Target, a DUF2267 domain-containing protein from Streptomyces: MGEQMTPGKATQRVPRPSYGQLLEKIRYDGVYPTRRRAEEALLAVLPVLAPQLTDQGRALLADRLPDEVSALLTAEASSPSRLLTNRDFVEHVAARTGTDYAVANWDTEAVLSNLASLAGPALLPRLLAQLPAGYAALFGHAPHARAA

Starting design, a 74-residue minibinder: MTRDERKRERILAELEEREREIARGGDLEAIEEDLREVFEALARLEDPESRAEVKERFRRVQDRLEAEAARRAA

Co-folded model of the target and the binder:
Amino acid sequence: MGEQMTPGKATQRVPRPSYGQLLEKIRYDGVYPTRRRAEEALLAVLPVLAPQLTDQGRALLADRLPDEVSALLTAEASSPSRLLTNRDFVEHVAARTGTDYAVANWDTEAVLSNLASLAGPALLPRLLAQLPAGYAALFGHAPHARAA
Amino acid sequence: MTRDERKRERILAELEEREREIARGGDLEAIEEDLREVFEALARLEDPESRAEVKERFRRVQDRLEAEAARRAA
Repeated sequence: MGEQMTPGKATQRVPRPSYGQLLEKIRYDGVYPTRRRAEEALLAVLPVLAPQLTDQGRALLADRLPDEVSALLTAEASSPSRLLTNRDFVEHVAARTGTDYAVANWDTEAVLSNLASLAGPALLPRLLAQLPAGYAALFGHAPHARAA
Repeated sequence: MTRDERKRERILAELEEREREIARGGDLEAIEEDLREVFEALARLEDPESRAEVKERFRRVQDRLEAEAARRAA
């Protein structure tokens, strides 16, 4: 008689996308006209995000990302600053891209929602717990299921 | 009519014209360039309902552009 217990059913991990796959997902979700414009959004948002996370949070998130993005995330965290409100976050993105707040908010949501998807249900709550209230909306993760 | 409503209407009209250009066998690279300018306008809409409507229409035009590009390559 086999002694095999039911194997633990692990939640299927999302494979790490290639850089191109990540850019295309951001492009589609944000309805960007080009991958280059989606890349500009990513490269503007990522350096603002990195200092907001703890060293552990950055490392765990970086493990879910393409190598190109992972390297940037960890390199940008070498100079941590004070925690930003969600509005200040968007303003920092706007300053980096030379755009107004509405466009920067669009960029922020498109990028962060994609990072949230890659972080998944196991990691995302841990990242949000270390961030000020309001970041959940930027990640596309409402605090309530009925955020109608 | 509010300023956002006027912007929404102009953007929707632009998107309709781009759809017609795709259907007429227009230059897809030129249409993509025009869509860059339309995107900048739509990303500046502030009203959430207008943003959602325009975003959906923009995605439809992008999907048609992609489908037409694939058709021409076959």

The site centres on a target loop carrying V31, Y32 and P33 and a helix carrying V103 and W106. Charged target residues, including R37 and D100, border this largely nonpolar patch, which the binder meets with its second and third helices. Every structure and outcome here is computed, not measured. Each variant is made from, and compared with, the best design so far, called the template.

## Variant 1: L42Q, F58Y

With L42Q and F58Y, the binder scores far below the starting design. In the template, binder L42 rests against target W106 and binder F58 against target V31. Both replacements add polar groups at nonpolar contacts, where shedding water may be costly. The variant cannot be placed reliably on the target, so its own contacts are unknown.

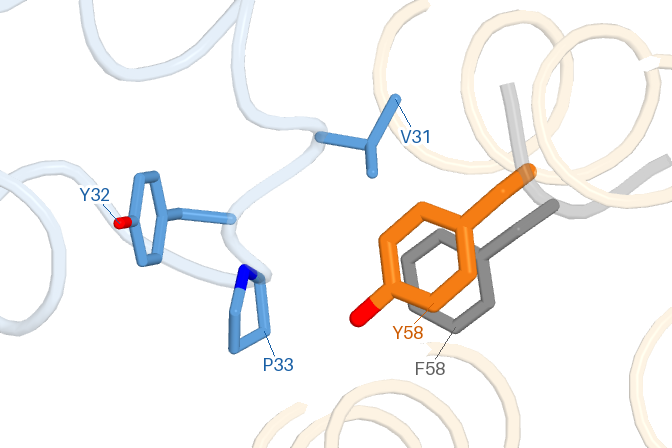
Binder F58Y beside target V31, Y32 and P33, with the old side chain gray, the new one orange and target residues blue. These views use one predicted model apiece and draw its polar contacts as dashes; the text goes by what most predictions agree on, which may be fewer bonds.

## Variant 2: L35F, F39L, A43N, R51A

The modelled interface deteriorates sharply with L35F, F39L, A43N and R51A. Binder F39 originally spans target V31, Y32, P33 and W106. Binder A43 and R51 also lean on that tryptophan, while binder L35 grazes target P33. Disturbing so much around the indole ring could explain why no dependable binding mode emerges, but no single replacement can be blamed.

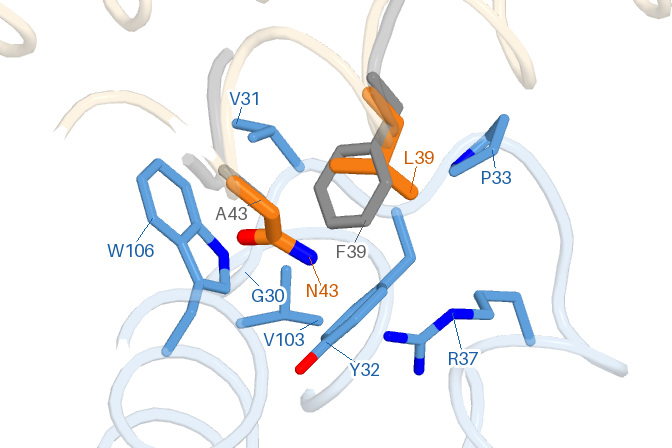
Binder F39L and A43N, overlaid on the template's pose, near target V31, Y32, P33 and W106.

## Variant 3: F39A, R59Y

Combining F39A with R59Y gives a design that scores far below the template. Alanine removes the ring bridging the target loop and W106. Tyrosine displaces an arginine that hydrogen-bonds to the backbone of target Y28 and D29. The variant's position is uncertain, and lost packing at the centre of the site is one plausible cause.

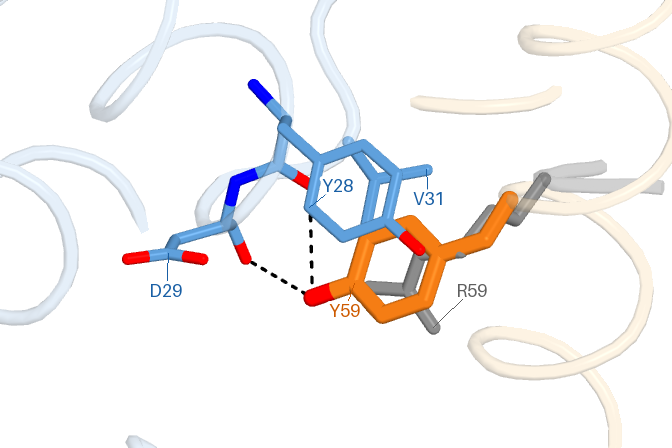
Binder R59Y with target Y28, D29 and V31.

## Variant 4: L42I, A43E

L42I and A43E make the modelled interface deteriorate severely. Both original side chains lie against target W106, and no trustworthy arrangement is found for their replacements. Isoleucine branches closer to the backbone than leucine, while glutamate adds bulk and charge. Either might fit poorly against the indole.

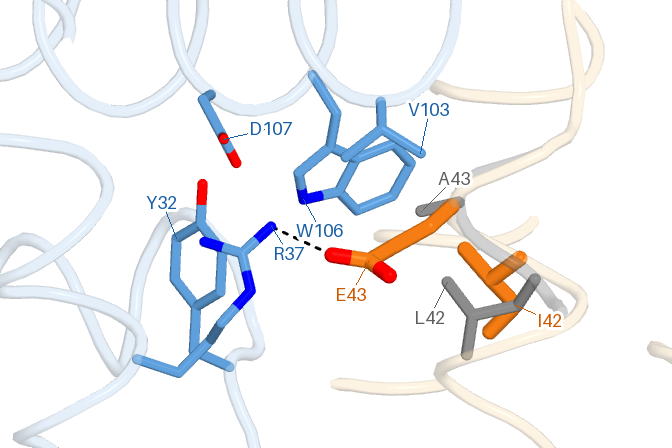
Binder A43E and L42I among target Y32, R37, V103, W106 and D107.

## Variant 5: E32K, R36Q, F58L

The variant carrying E32K, R36Q and F58L scores far above the starting design and becomes the template. Binder K32 brushes target P33, where glutamate had no lasting contact. Binder Q36 keeps the packing against target P33, and binder L58 keeps that against target V31, while binder R51 loses its packing with target W106.

These modest shifts do not explain so large a gain. Removing an arginine near target R37 may ease repulsion, or leucine may fit the valine better, but neither is tested alone.

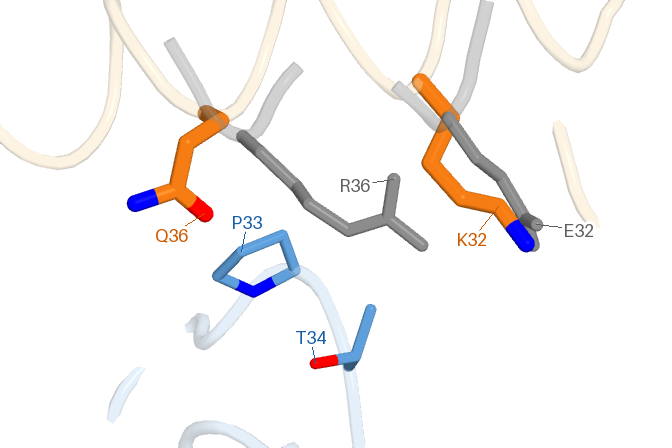
Binder R36Q and E32K next to target P33 and T34.

## Variant 6: A43W, D63A

After A43W and D63A, the design scores far below the new template. Binder A43 sits against target V103 and W106, and binder D63 hydrogen-bonds to target Y28. Tryptophan probably overfills the alanine's space, and alanine at binder position 63 cannot make that side-chain bond. The prediction settles on no clear complex.

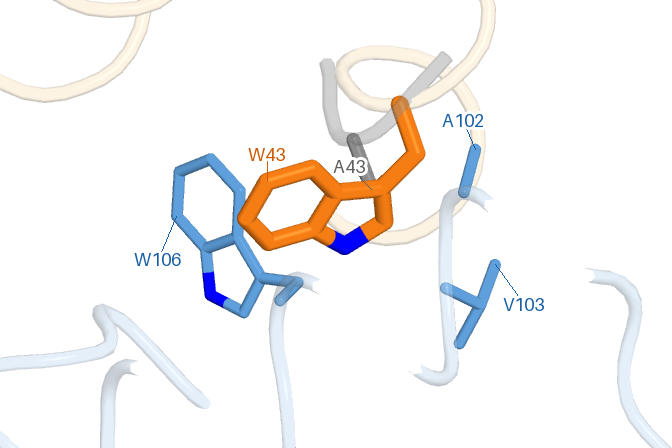
Binder A43W, superimposed on the template's pose, with target A102, V103 and W106.

## Variant 7: L42M, R44Q

Introducing L42M and R44Q causes the modelled interface to deteriorate greatly. Binder M42 retains target W106 and also reaches target V31. Binder Q44, however, only skims target D100, A102 and V103, whereas arginine forms a salt bridge with the aspartate and packs against the valine.

Elsewhere, binder R51 regains target W106, and binder E66 pairs with target R27 while approaching the like-charged target E24. The missing salt bridge may outweigh the added contacts, although methionine could share responsibility.

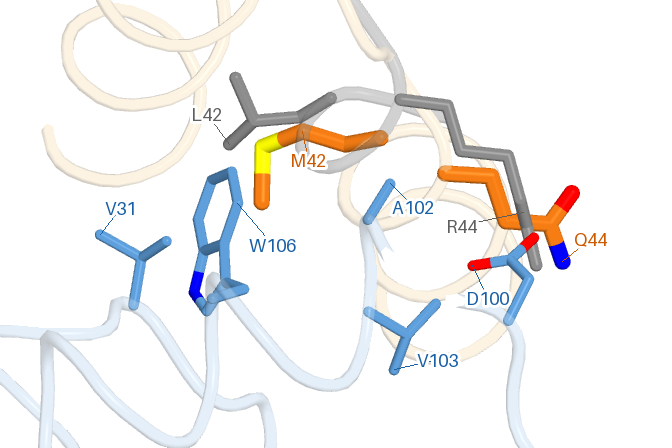
Binder R44Q and L42M facing target V31, D100, V103 and W106.

## Variant 8: L42F, R44Y

The pair L42F and R44Y scores far below the template. Tyrosine cannot supply the positive charge that binder R44 offers target D100, and phenylalanine may crowd target W106 where leucine fits. Both explanations are inferences, since the variant has no reliable docked structure.

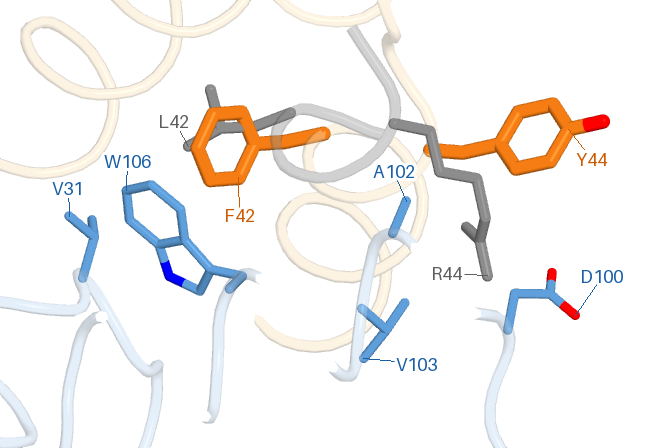
Binder R44Y and L42F alongside target V31, D100, V103 and W106.

## Variant 9: F39L, L42F, R44S, R59A

Under F39L, L42F, R44S and R59A, the modelled interface deteriorates heavily. Together they reshape the packing around target W106, remove the charge partner of target D100 and delete the side chain that bonds to the backbone of target Y28 and D29. The binder's placement is unresolved, and the separate effects cannot be disentangled.

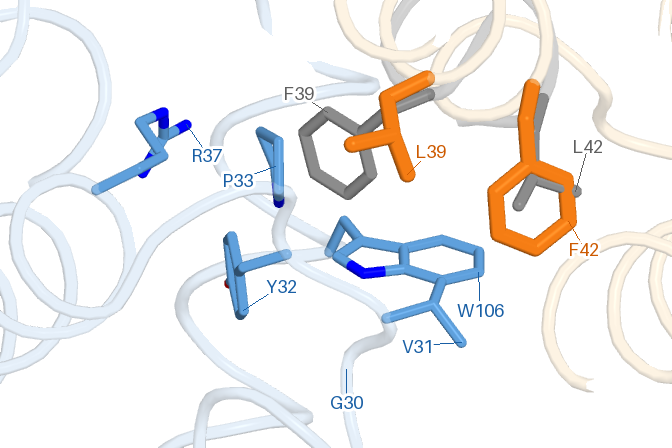
Binder F39L and L42F, laid over the template's pose, near target V31, Y32, P33 and W106.

## Variant 10: I11L, F39Q, E40Q, R59A

With I11L, F39Q, E40Q and R59A, the modelled interface improves, and all four are carried forward. Binder Q39 gives up phenylalanine's packing with target P33 and W106, but stays against target V31 and Y32 and adds a hydrogen bond to the backbone of target G30. Binder Q40 meets target V103, whereas the template's E40 has no steady partner.

Binder A59 loses arginine's backbone bonds and only grazes target V31, and binder position 11 stays out of contact. Elsewhere, binder Q36 gains target R37, while binder K55 and Q62 lose packing with target W106 and V31, respectively. Glutamine's ability to both pack and bond to the loop may drive the gain, though it is not isolated.

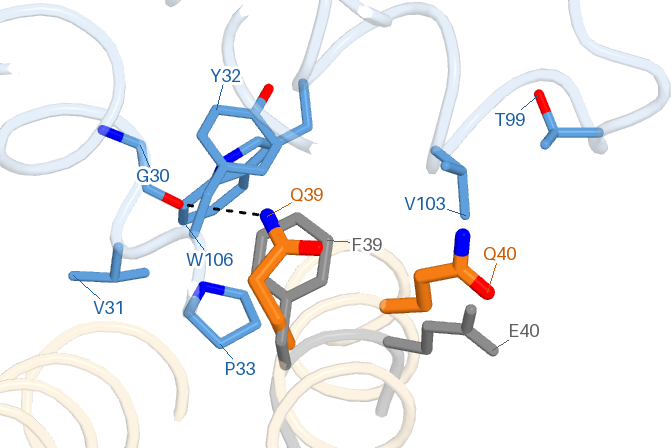
Binder F39Q and E40Q with target G30, V31, Y32 and V103.

## Variant 11: A13D, Q62M

Adding A13D and Q62M yields a design that scores above the template and takes its place. Binder Q62 hydrogen-bonds to the backbone of target V31 and Y32, whereas methionine packs against both residues and target P33. Nearby, binder K32 and L35 settle onto that proline, and binder Q36 bonds to the backbone of target T34.

A flexible nonpolar side chain seems to suit this face of the loop. Binder position 13 has no steady target contact before or after, making Q62M the likelier contributor without proving it.

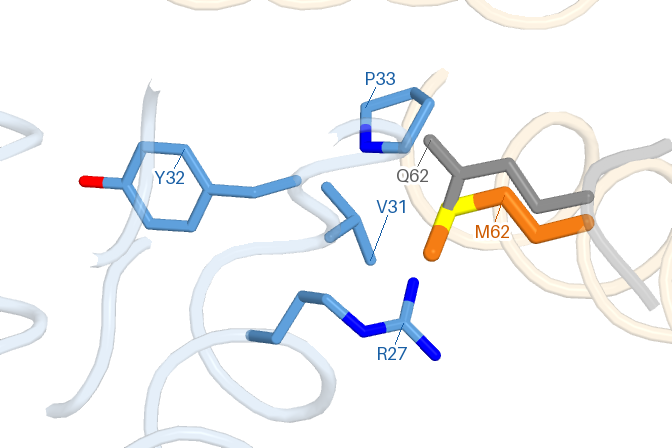
Binder Q62M beside target R27, V31, Y32 and P33.

## Variant 12: E33S, L35I, K55Y, L58A

E33S, L35I, K55Y and L58A together score far below the template. There, binder E33 forms a salt bridge with target R36, and binder L35 and L58 cover target P33 and V31, respectively. Binder K55 lies along target V31, W106 and P143 and bonds to the backbone of target P143 and H144. Losing the charge pair, the lysine's amine and much of the cover on the valine may be why no convincing complex is predicted.

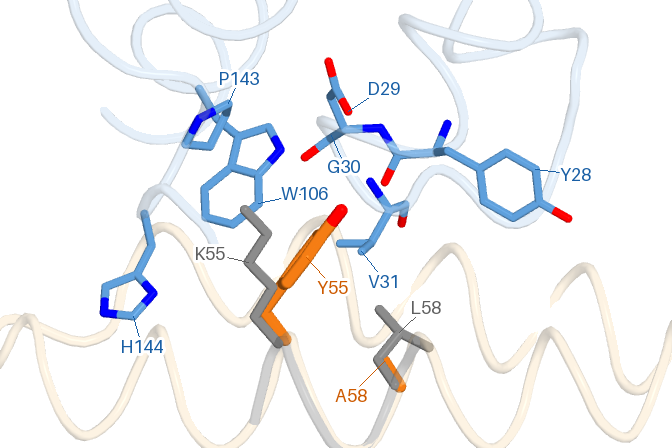
Binder K55Y and L58A, overlaid on the template's pose, with target V31, W106, P143 and H144.

## Variant 13: Q39F, R51K, K55M, E66D

The replacements Q39F, R51K, K55M and E66D make the modelled interface deteriorate steeply. The restored binder F39 contacts target Y32 and W106 but cannot bond to target G30. Binder M55 keeps only target W106, dropping lysine's backbone bonds. Binder K51 loses a marginal touch on that tryptophan, while binder D66 preserves the salt bridge with target R27.

Binder K32 also leaves target P33, and binder Q36 loses its bonds to target T34. The pattern suggests that hydrogen bonds to the target's loops help hold this template in place.

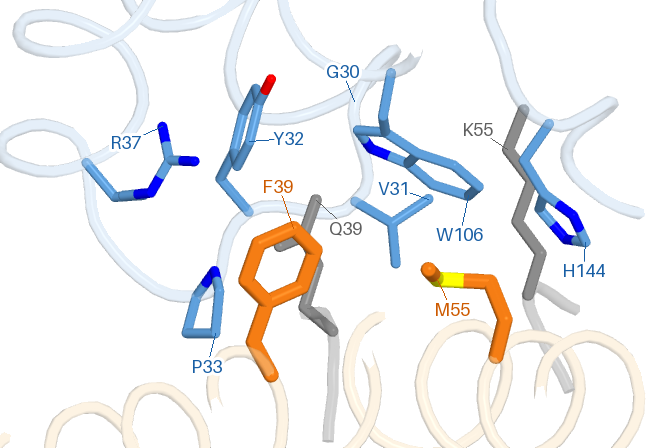
Binder Q39F and K55M among target G30, V31, Y32, W106 and H144.

## Variant 14: K32H, Q40M, A43L, M62V

A binder with K32H, Q40M, A43L and M62V scores far below the template. Before replacement, binder K32 rests on target P33 and T34, and binder Q40 makes only glancing contacts. Leucine at binder position 43 may be too large beside target V103 and W106, and valine at 62 too short to cover the target loop. No reliable geometry is available to check either idea.

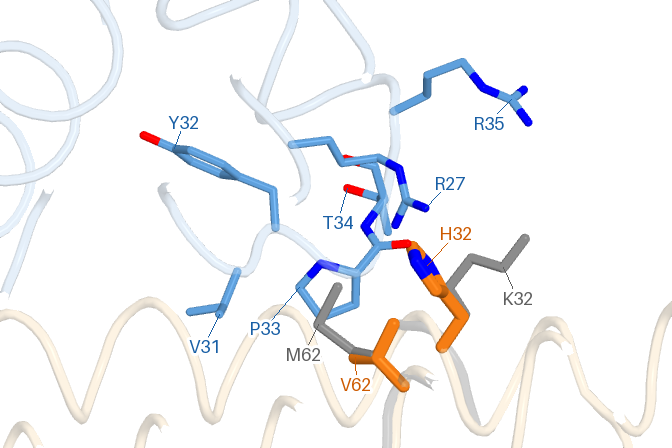
Binder M62V and K32H, superimposed on the template's pose, near target V31, Y32, P33 and T34.

## Variant 15: Q39D, L42I

The modelled interface deteriorates drastically with Q39D and L42I, leaving the binder's position in doubt. Aspartate is shorter than glutamine and has no amide to donate a hydrogen bond, so it probably loses the link to target G30 while putting charge beside target V31. Isoleucine again alters the leucine that meets target W106 and may add to the cost.

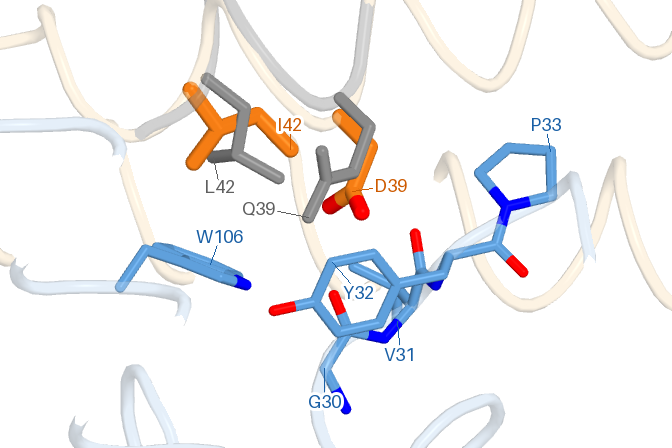
Binder Q39D and L42I, laid over the template's pose, with target G30, V31, Y32 and W106.

## Variant 16: L35A, K55R

With L35A and K55R, the design scores about level with the template, which is retained. Binder A35 still reaches target P33. Binder R55 lies against target V31 and H144 without lysine's backbone bonds, suggesting that those bonds are not essential. Binder K32 loses target T34, while binder E66 moves clear of the like-charged target E24, so small losses and gains may cancel.

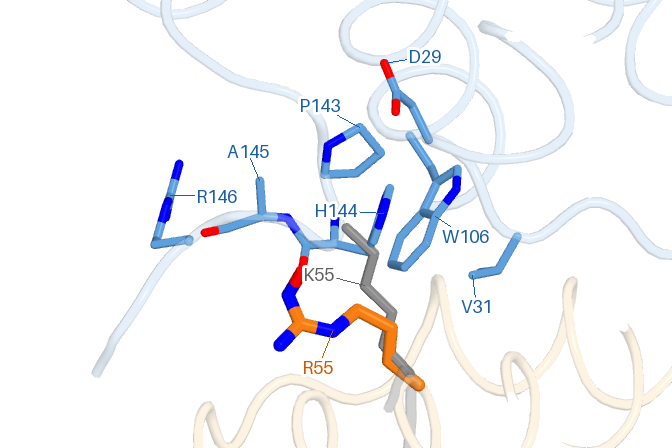
Binder K55R beside target V31, W106, P143 and H144.

## What the target wants

The best design is variant 11, which scores far above the start and has a confidently predicted interface. It carries I11L, A13D, E32K, R36Q, F39Q, E40Q, F58L, R59A and Q62M.

Final sequence: MTRDERKRERLLDELEEREREIARGGDLEAIKEDLQEVQQALARLEDPESRAEVKERLARVMDRLEAEAARRAA

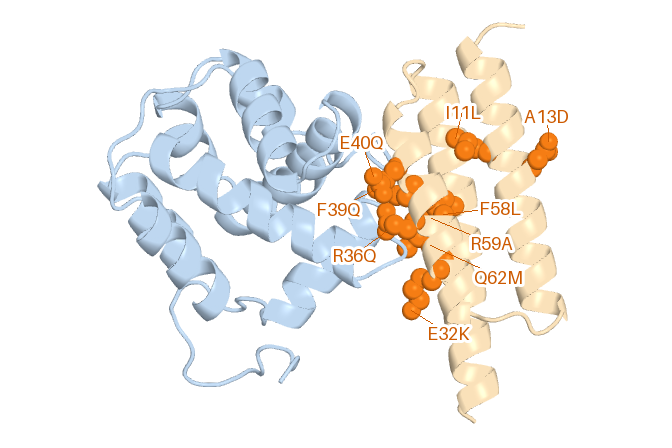
The final complex, with the target pale blue, the binder pale orange and side chains that differ from the start as orange spheres.

The predictions favor a binder that covers the target's V31–P33 loop with nonpolar side chains and hydrogen-bonds to the backbone on either side. Binder L35, L58 and M62 provide the cover, while binder Q39 and Q36 bond to target G30 and T34, respectively. Against target W106, they favor leucine at binder position 42 and a small alanine at 43.

Around the edge, the favored charges are complementary: binder R44 with target D100, binder E33 with target R36, and an acid at binder position 66 with target R27. A long, positive side chain appears to suit binder position 55, while alanine is tolerated at 35 and 59 in the backgrounds tried.

On the binder, the predictions argue against enlarging A43, replacing L42, neutralizing R44 or K55, placing alanine, leucine or aspartate at 39, and putting tyrosine or alanine at 58. Because every variant combines replacements, each of these preferences is an inference from grouped changes.